The surface that the binder covered on its target, a STAS/SEC14 domain-containing protein, was a largely hydrophobic patch formed by helices and adjoining loops and bordered by positively charged side chains. The binder was a miniprotein of 67 residues with three helices. All structures and binding effects described here were computed, and none was measured.

Target sequence: MIEIISILNENIVGFSIDGKIEKSDIEKVTNLVEEKLKSQTKLRVYVELKKMEGISVEAFLEDLKLGLRHLKDFEKKAVVCDQNWISKFAVASNKIFTNIEVKCFPWSEKDQALEWIMSSS

Starting binder sequence: NYAVVFFSFEFIMANVLELIKNEGLSRKEILELYYEVVKEEYDETDDPEAKEIYKMMLQMIEKLINQ

Predicted structure:
């Protein structure tokens, strides 16, 4: 399940992941992203990964489509998690996709994640 | 640029596949679905930078399918 996190900055999309991700969760995120892109040229993403119990194939493919369609529309992503492979994903993403910076923060550094995603430049 | 594509992309793919909760689909079938989505976006975009990124992704997915 994905829940939207309300963040005052108009260019930031926030959400938390807890449990299994279904296609309807991705549709909710897609609607928010596309709505914000009507007034913003670039978005930033803040994600709290509480518990990931899996993702359906349909949700995975829908999330992939969202990312590919908006490849140039994101500039920063902060992920709050303690999972080691997510940090390696961020490193790999930064090497492949030079238009977006991705950082992972442990849960103990949640405030630093928020500060970083809100920072200018 | 040696460090960028091979290790990182293949590592991401292996970890993402572990998160997919779907009975009856093999690793190869999931990779083929992934390829199909990237191919659709490759065919539809007229952004040359996006096309080059999608082309690189398609080549890497083909390698994973054929290993």
């Amino acid at each position: 399940m994905i829940e939207i996190i309300s963040i005052l900055n108009e260019n930031i999309v926030g959400f938390s992941i807890d449990g299994k991700i279904e296609k309807s969760d991705i549709e909710k995120v897609t609607n928010l992203v596309e709505e914000k892109l009507k007034s913003q040229t670039k978005l930033r993403v803040y994600v709290e990964l509480k518990k990931m119990e899996g993702i359906s194939v349909e949700a995975f493919l829908e999330d992939l489509k969202l990312g590919l369609r908006h490849l140039k529309d994101f500039e920063k992503k902060a992920v709050v998690c303690d999972q080691n492979w997510i940090s390696k994903f961020a490193v790999a993403s930064n090497k492949i996709f030079t238009n977006i910076e991705v950082k992972c923060f442990p849960w103990s550094e949640k405030d630093q994640a928020l500060e970083w995603i809100m920072s200018s430049s | 640029n040696y460090a960028v594509v091979f290790f990182s992309f293949e590592f991401i793919m292996a970890n993402v596949l572990e998160l997919i909760k779907n009975e009856g689909l093999s690793r190869k079938e999931i990779l083929e679905l992934y390829y199909e989505v990237v191919k659709e976006e490759y065919d539809e975009t007229d952004d040359p930078e996006a096309k080059e990124i999608y082309k690189m992704m398609l080549q890497m997915i083909e390698k994973l399918i054929n290993q």

Each candidate was made from, and compared with, the best design so far, called the reference.

The first candidate had phenylalanine in place of both Val4 and Asn15, glutamate in place of Val16 and valine in place of Leu33. Val4 had grazed target Lys95 and Ile96, while the others had touched target Trp85, Phe60 and Leu61, respectively. Predicted binding was weaker than in the reference, and no reliable pose emerged. A charge beside target Phe60 may have been costly, though no mutation could be singled out.

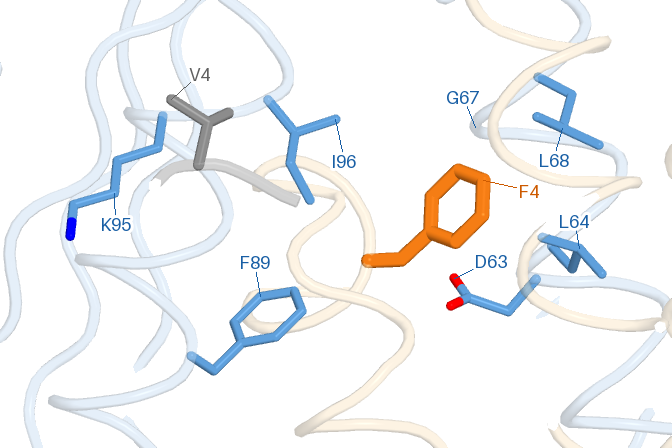
Phenylalanine (orange) in place of Val4 (gray), overlaid on the reference pose, with target residues including Lys95 and Ile96 (blue). The close-ups each come from a single predicted structure, whose polar contacts are dashed; the description keeps to bonds found in a majority of the models.

The next candidate had asparagine in place of Met57, which had rested against target Leu68 from the third helix. Its modelled association was on par with the reference. The pose shifted, Asn57 found no lasting partner, and binder Phe11 lost contact with target Trp85, suggesting that the methionine's packing was dispensable in this design. The reference was kept.

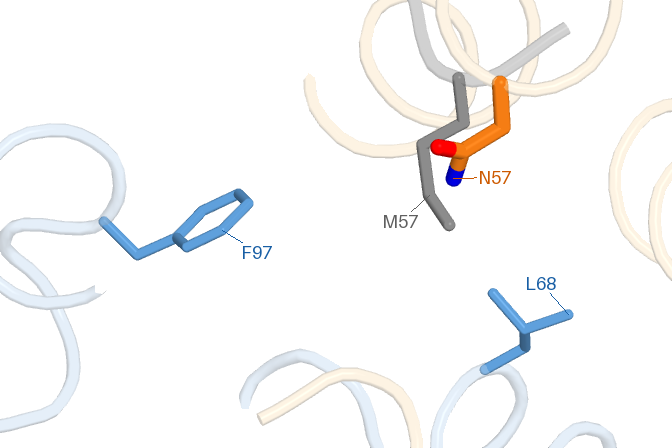
Asparagine in place of Met57, with target Leu68 and Phe97.

Proline was then put in place of Ile20, a loop residue lying against target Val57 and Phe60. Taken alone, this mutation was predicted to loosen binding. The binder could not be placed with confidence, perhaps because proline constrained the backbone between binder Leu19 and Lys21, both of which had formed main-chain hydrogen bonds with target Ile55.

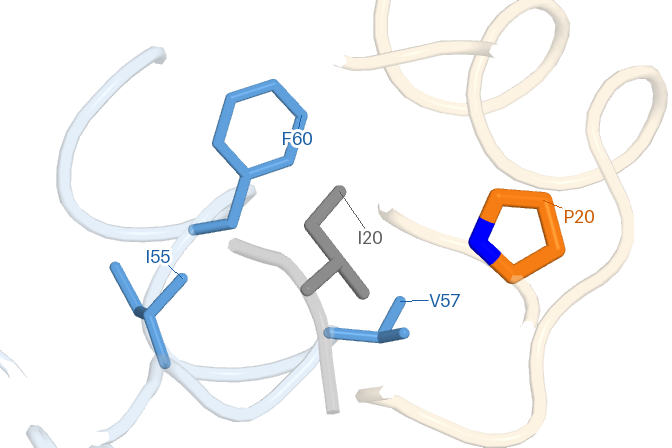
Proline in place of Ile20, overlaid on the reference pose, with target Ile55, Val57 and Phe60.

Another candidate combined arginine in place of Leu19, alanine in place of Ile53, and phenylalanine in place of both Leu33 and Tyr54. Leu19 had packed against target Met52 and Trp85, and the others against target Leu71, Leu61 and Leu68, respectively. It was likely a poorer binder by prediction, with no dependable pose. Adding charge at one hydrophobic contact and trimming another could both have contributed.

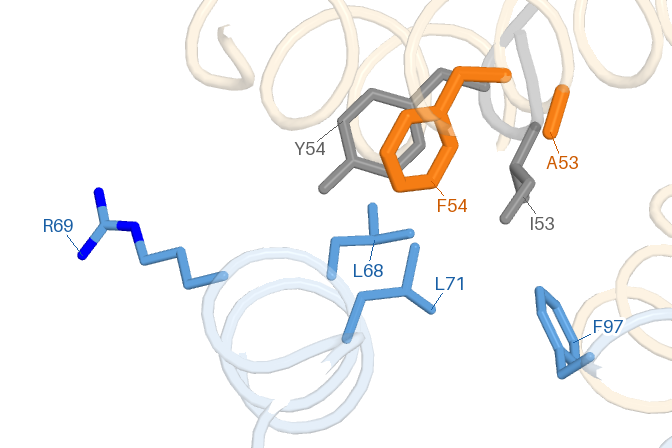
Phenylalanine in place of Tyr54 and alanine in place of Ile53, overlaid on the reference pose, with target Leu68, Arg69, Leu71 and Phe97.

Next came isoleucine in place of the lightly engaged Val4, tryptophan in place of Phe11, histidine in place of Asn22 and glycine in place of Asp47. Phe11 had touched target Trp85 and Lys88, Asn22 had touched target Val57, and Asp47 had formed a salt bridge with target Lys72. In short, the prediction was worse binding. The new contacts were uncertain, but removal of the acidic group was one plausible cause.

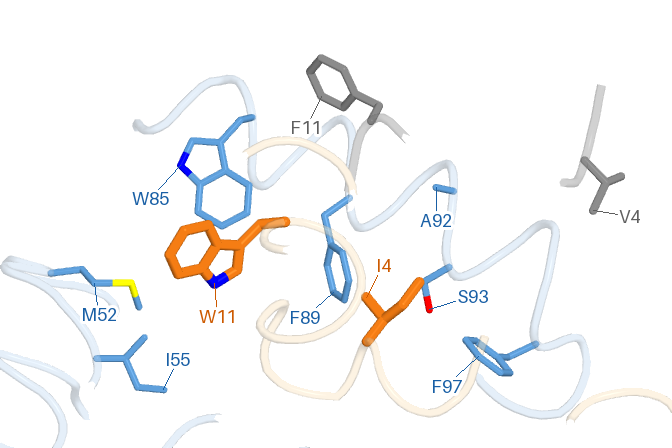
Tryptophan in place of Phe11 and isoleucine in place of Val4, overlaid on the reference pose, with target residues including Trp85, Phe89 and Ala92.

The following candidate had isoleucine in place of both Val38 and Ala50, and aspartate in place of Glu41. Val38 and Glu41 had met target Leu68 from the second helix, while Ala50 had brushed target Leu71. The computed interaction was weaker than in the reference, and its geometry was unresolved. Isoleucine favors helices less than alanine does, and aspartate less than glutamate, so the fold may have suffered.

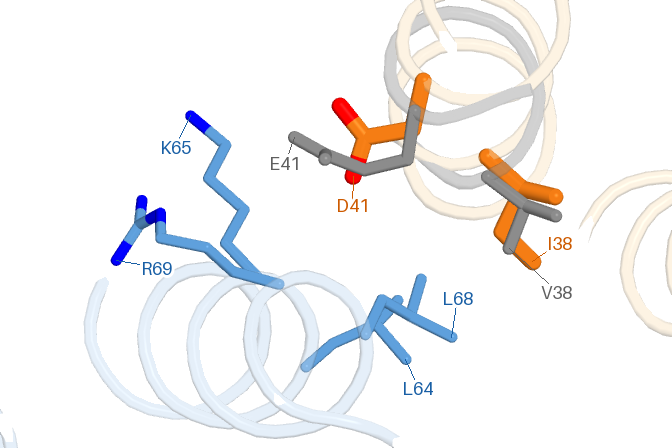
Aspartate in place of Glu41 and isoleucine in place of Val38, with target Leu64, Lys65, Leu68 and Arg69.

Glutamine was tried in place of Asp47, the loop residue paired with target Lys72. Association was predicted to be disfavored relative to the reference. Although no trustworthy pose was available, this single mutation suggested that the charge mattered, since glutamine can form hydrogen bonds but not a salt bridge.

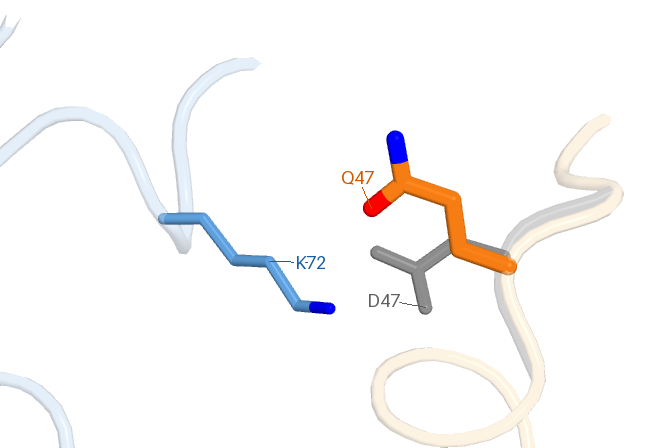
Glutamine in place of Asp47, with target Lys72.

Lysine was then put in place of Val4, the first-helix residue that had skimmed target Lys95 and Ile96. On its own, this mutation was predicted to make binding far tighter, and the candidate became the reference. Lys4 made no persistent contact, while binder Ile12 gained packing against target Ser93 and binder Phe11 lost it against target Trp85. These small changes did not explain so large a gain, which may have arisen indirectly through the binder's fold or seating.

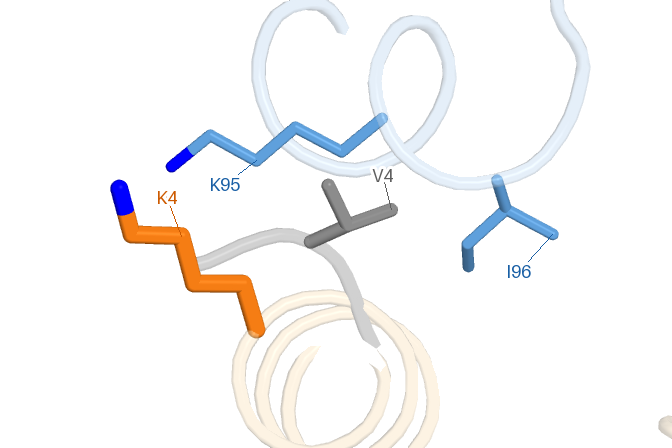
Lysine in place of Val4, with target Lys95 and Ile96.

With Lys4 retained, the next candidate added alanine in place of Ser8, glutamate in place of Lys21 and leucine in place of Ile53. Ser8 had touched target Ala92 and Ile96, Lys21 had bonded to the backbone of target Ile55, and Ile53 had touched target Leu71. This was likely a better binder by computation, and all three mutations were carried forward.

Glu21 kept the backbone bond and formed a salt bridge with target Lys20, a residue that the former lysine would have tended to repel. Ala8 additionally reached target Lys95, and Leu53 reached target Phe97. Elsewhere, binder Val16, Asp47 and Tyr54 gained packing against target Phe89, Lys72 and Leu71, respectively. Complementary charge and broader packing probably helped, although their shares could not be separated.

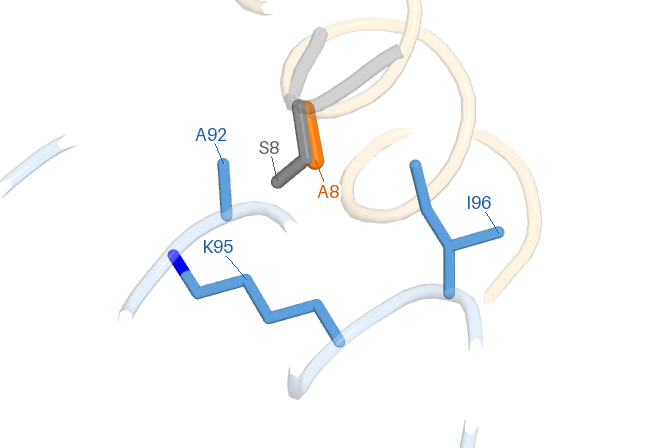
Alanine in place of Ser8, with target Ala92, Lys95 and Ile96.

Tyrosine in place of Phe9, phenylalanine in place of Leu19 and glutamate in place of Leu33 were tried together. Phe9 had lain against target Ile96, Leu19 against target Met52 and Trp85, and Leu33 against target Leu61. The prediction, in brief, was far worse binding. Tyr9 and Glu33 kept the same partners, while Phe19 exchanged target Trp85 for Gly54. That lost packing, or the polar groups now facing hydrophobic side chains, may have been responsible.

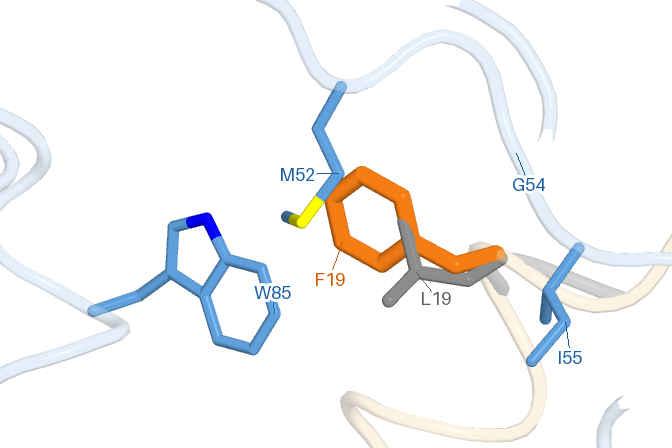
Phenylalanine in place of Leu19, with target Met52, Gly54, Ile55 and Trp85.

Another candidate had tyrosine in place of Leu25, serine in place of Ile30 and isoleucine in place of Ala50. Leu25 and, more faintly, Ile30 had touched target Val57, while Ala50 had grazed target Leu71. Modelled binding was far weaker than in the reference, with no reliable pose. Because Ile30 and Ala50 had scarcely engaged the target, disturbed packing within the binder was a possible cause.

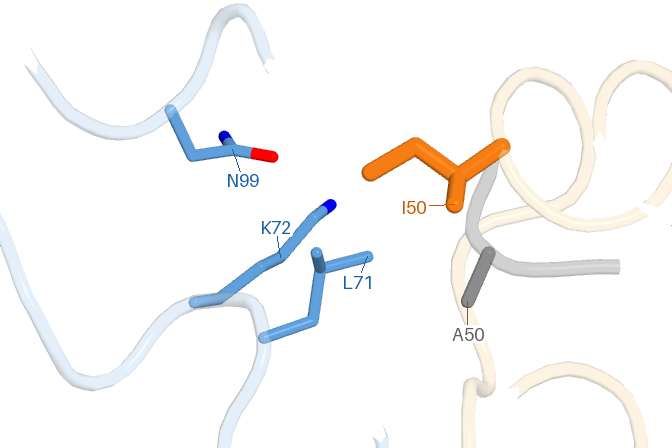
Isoleucine in place of Ala50, overlaid on the reference pose, with target Leu71, Lys72 and Asn99.

Next were serine in place of Val16, valine in place of Ile20, glutamine in place of Glu44 and phenylalanine in place of Tyr54. Val16 had touched target Phe60 and Phe89, Ile20 had touched target Val57 and Phe60, and Glu44 had lacked a steady partner. Tyr54 had packed against target Leu68 and Leu71 and hydrogen-bonded to the former's backbone. Predicted association was favored over the reference, and all four mutations were kept.

Ser16 retained only target Phe60, Val20 added target Ile55, and Gln44 remained unengaged. Phe54 preserved the packing without the hydrogen bond. Binder Leu17 and Ile30 now also reached target Phe60, suggesting that smaller side chains at positions 16 and 20 let the binder close around that ring, though neither mutation was tested alone.

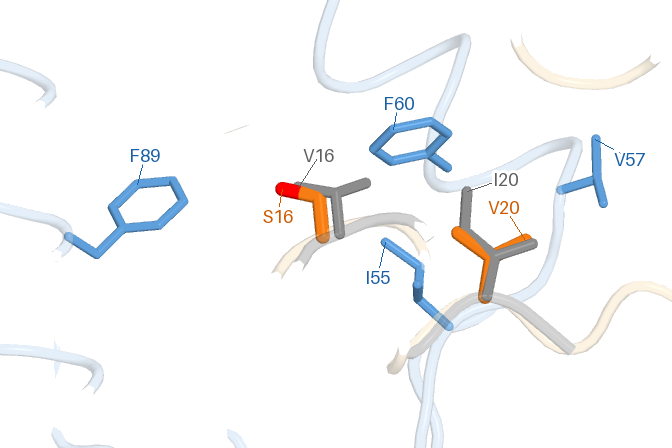
Valine in place of Ile20 and serine in place of Val16, with target Ile55, Val57, Phe60 and Phe89.

The following candidate had isoleucine in place of Val20, leucine in place of Tyr34 and alanine in place of Glu49. Val20 had contacted target Ile55, Val57 and Phe60, Tyr34 had covered target Phe60 and Leu64, and Glu49 had formed a salt bridge with target Lys72. Taken together, these mutations were expected to make binding far less tight. No clear pose resulted, but poorer packing around target Phe60 and the missing charge were both plausible reasons.

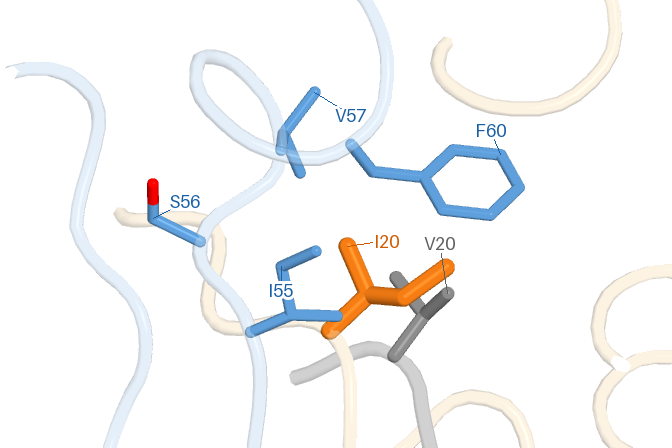
Isoleucine in place of Val20, with target Ile55, Ser56, Val57 and Phe60.

Then came isoleucine in place of Ala8, tryptophan in place of Phe11, valine in place of Glu41 and methionine in place of Leu53. The old residues' target partners had included Ala92, Lys88, Arg69 and Phe97, respectively, with Arg69 held in a salt bridge. This was likely a far poorer binder by prediction, and its placement was uncertain. Crowding at position 8 or loss of the salt bridge might have contributed.

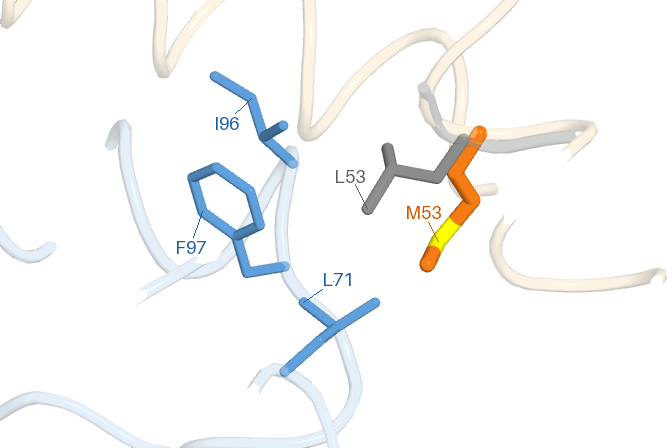
Methionine in place of Leu53, overlaid on the reference pose, with target Leu71, Ile96 and Phe97.

Another candidate had leucine in place of Ile12, aspartate in place of Glu21, alanine in place of Asp47 and glycine in place of Glu49. Ile12 had sat against target Phe89, Ala92 and Ser93, Glu21 had paired with target Lys20, and the other acids with target Lys72. In short, far worse binding was predicted. The contacts could not be established, but removing both acidic partners of target Lys72 was a likely liability.

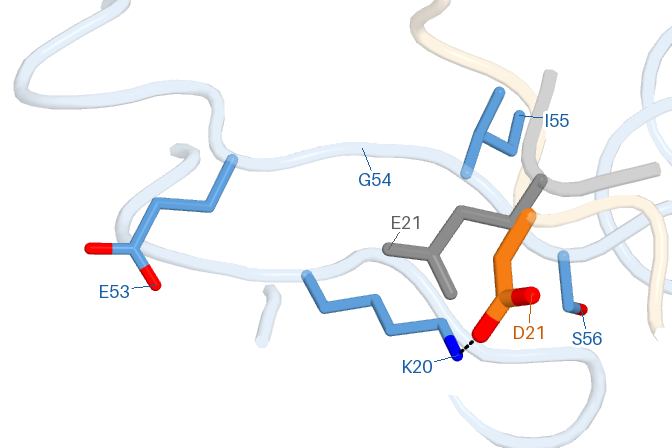
Aspartate in place of Glu21, with target residues including Lys20 and Ile55.

Phenylalanine in place of Leu19 was then tried alone, the leucine having packed against target Met52 and Trp85. Computed binding was weaker than in the reference. Phe19 kept target Trp85 and the backbone bond to target Ile55 but traded target Met52 for Phe89, and binder Asn15 lost target Trp85. In both candidates containing it, Phe19 gave up one of leucine's partners, suggesting that a rigid ring fitted this site less well.

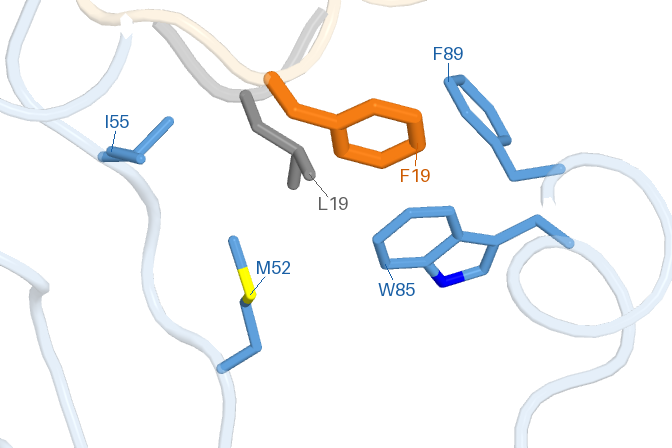
Phenylalanine in place of Leu19, with target Met52, Ile55, Trp85 and Phe89.

The next candidate had tyrosine in place of Phe9, glycine in place of Phe11 and asparagine in place of Asp47, residues that had engaged target Ile96, Lys88 and Lys72, respectively. Its modelled association was strongly disfavored relative to the reference, and no dependable pose emerged. Glycine may have loosened the first helix, while asparagine could not supply a salt bridge.

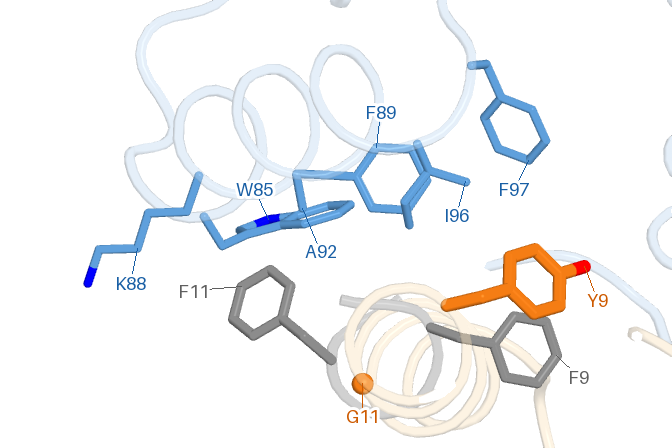
Tyrosine in place of Phe9 and glycine in place of Phe11, with target residues including Trp85, Lys88 and Ile96.

Proline was put in place of Leu17, which had leaned on target Phe60 from the first helix. Taken alone, this mutation was predicted to make binding far less tight. The pose was unresolved, but proline lacks the amide hydrogen needed for helical hydrogen bonding and probably distorted the helix.

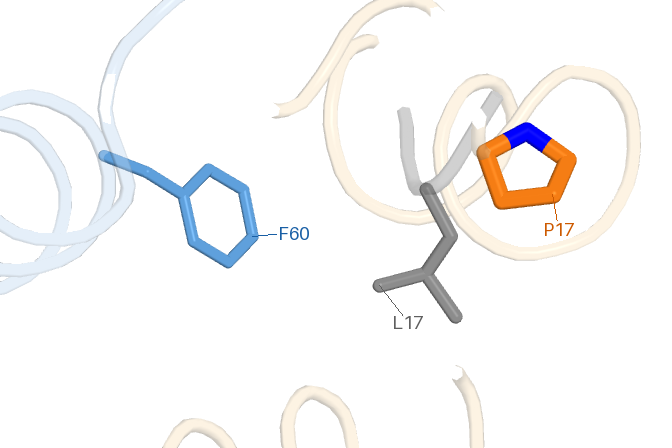
Proline in place of Leu17, with target Phe60.

The best design overall was the twelfth candidate, which carried Lys4, Ala8, Ser16, Val20, Glu21, Gln44, Leu53 and Phe54. It was predicted to bind far better than the starting design, and its interface was modelled with confidence.

Final binder sequence: NYAKVFFAFEFIMANSLELVENEGLSRKEILELYYEVVKEEYDQTDDPEAKELFKMMLQMIEKLINQ

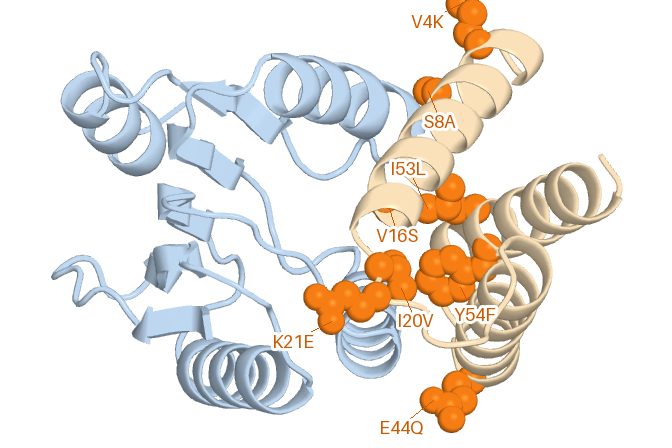
The final complex, with the target in pale blue, the binder in pale orange and the side chains that differ from the start as orange spheres.

The predictions favored a binder with closely fitted hydrophobic side chains. In the first helix, Ala8, Phe9 and Ile12 covered the target surface from Phe89 to Ile96, Phe11 met target Lys88, and Leu19 spanned target Met52 and Trp85. The small Ser16 and Val20 joined Leu17, Ile30 and Tyr34 around target Phe60, while Leu53 and Phe54 covered target Leu68, Leu71 and Phe97. At the rim, the predictions favored acidic residues, with Glu21 facing target Lys20, Glu41 facing target Arg69, and Asp47 and Glu49 facing target Lys72. They also strongly favored lysine over valine at binder position 4, despite its lack of a steady contact.

Single mutations argued against proline at binder positions 17 and 20, near the backbone bonds to target Ile55, and against phenylalanine at 19 and glutamine at 47. With less certainty, because the mutations came in groups, the predictions also disfavored charged side chains at positions 16, 19 and 33, and added bulk at 8, 11 and 50.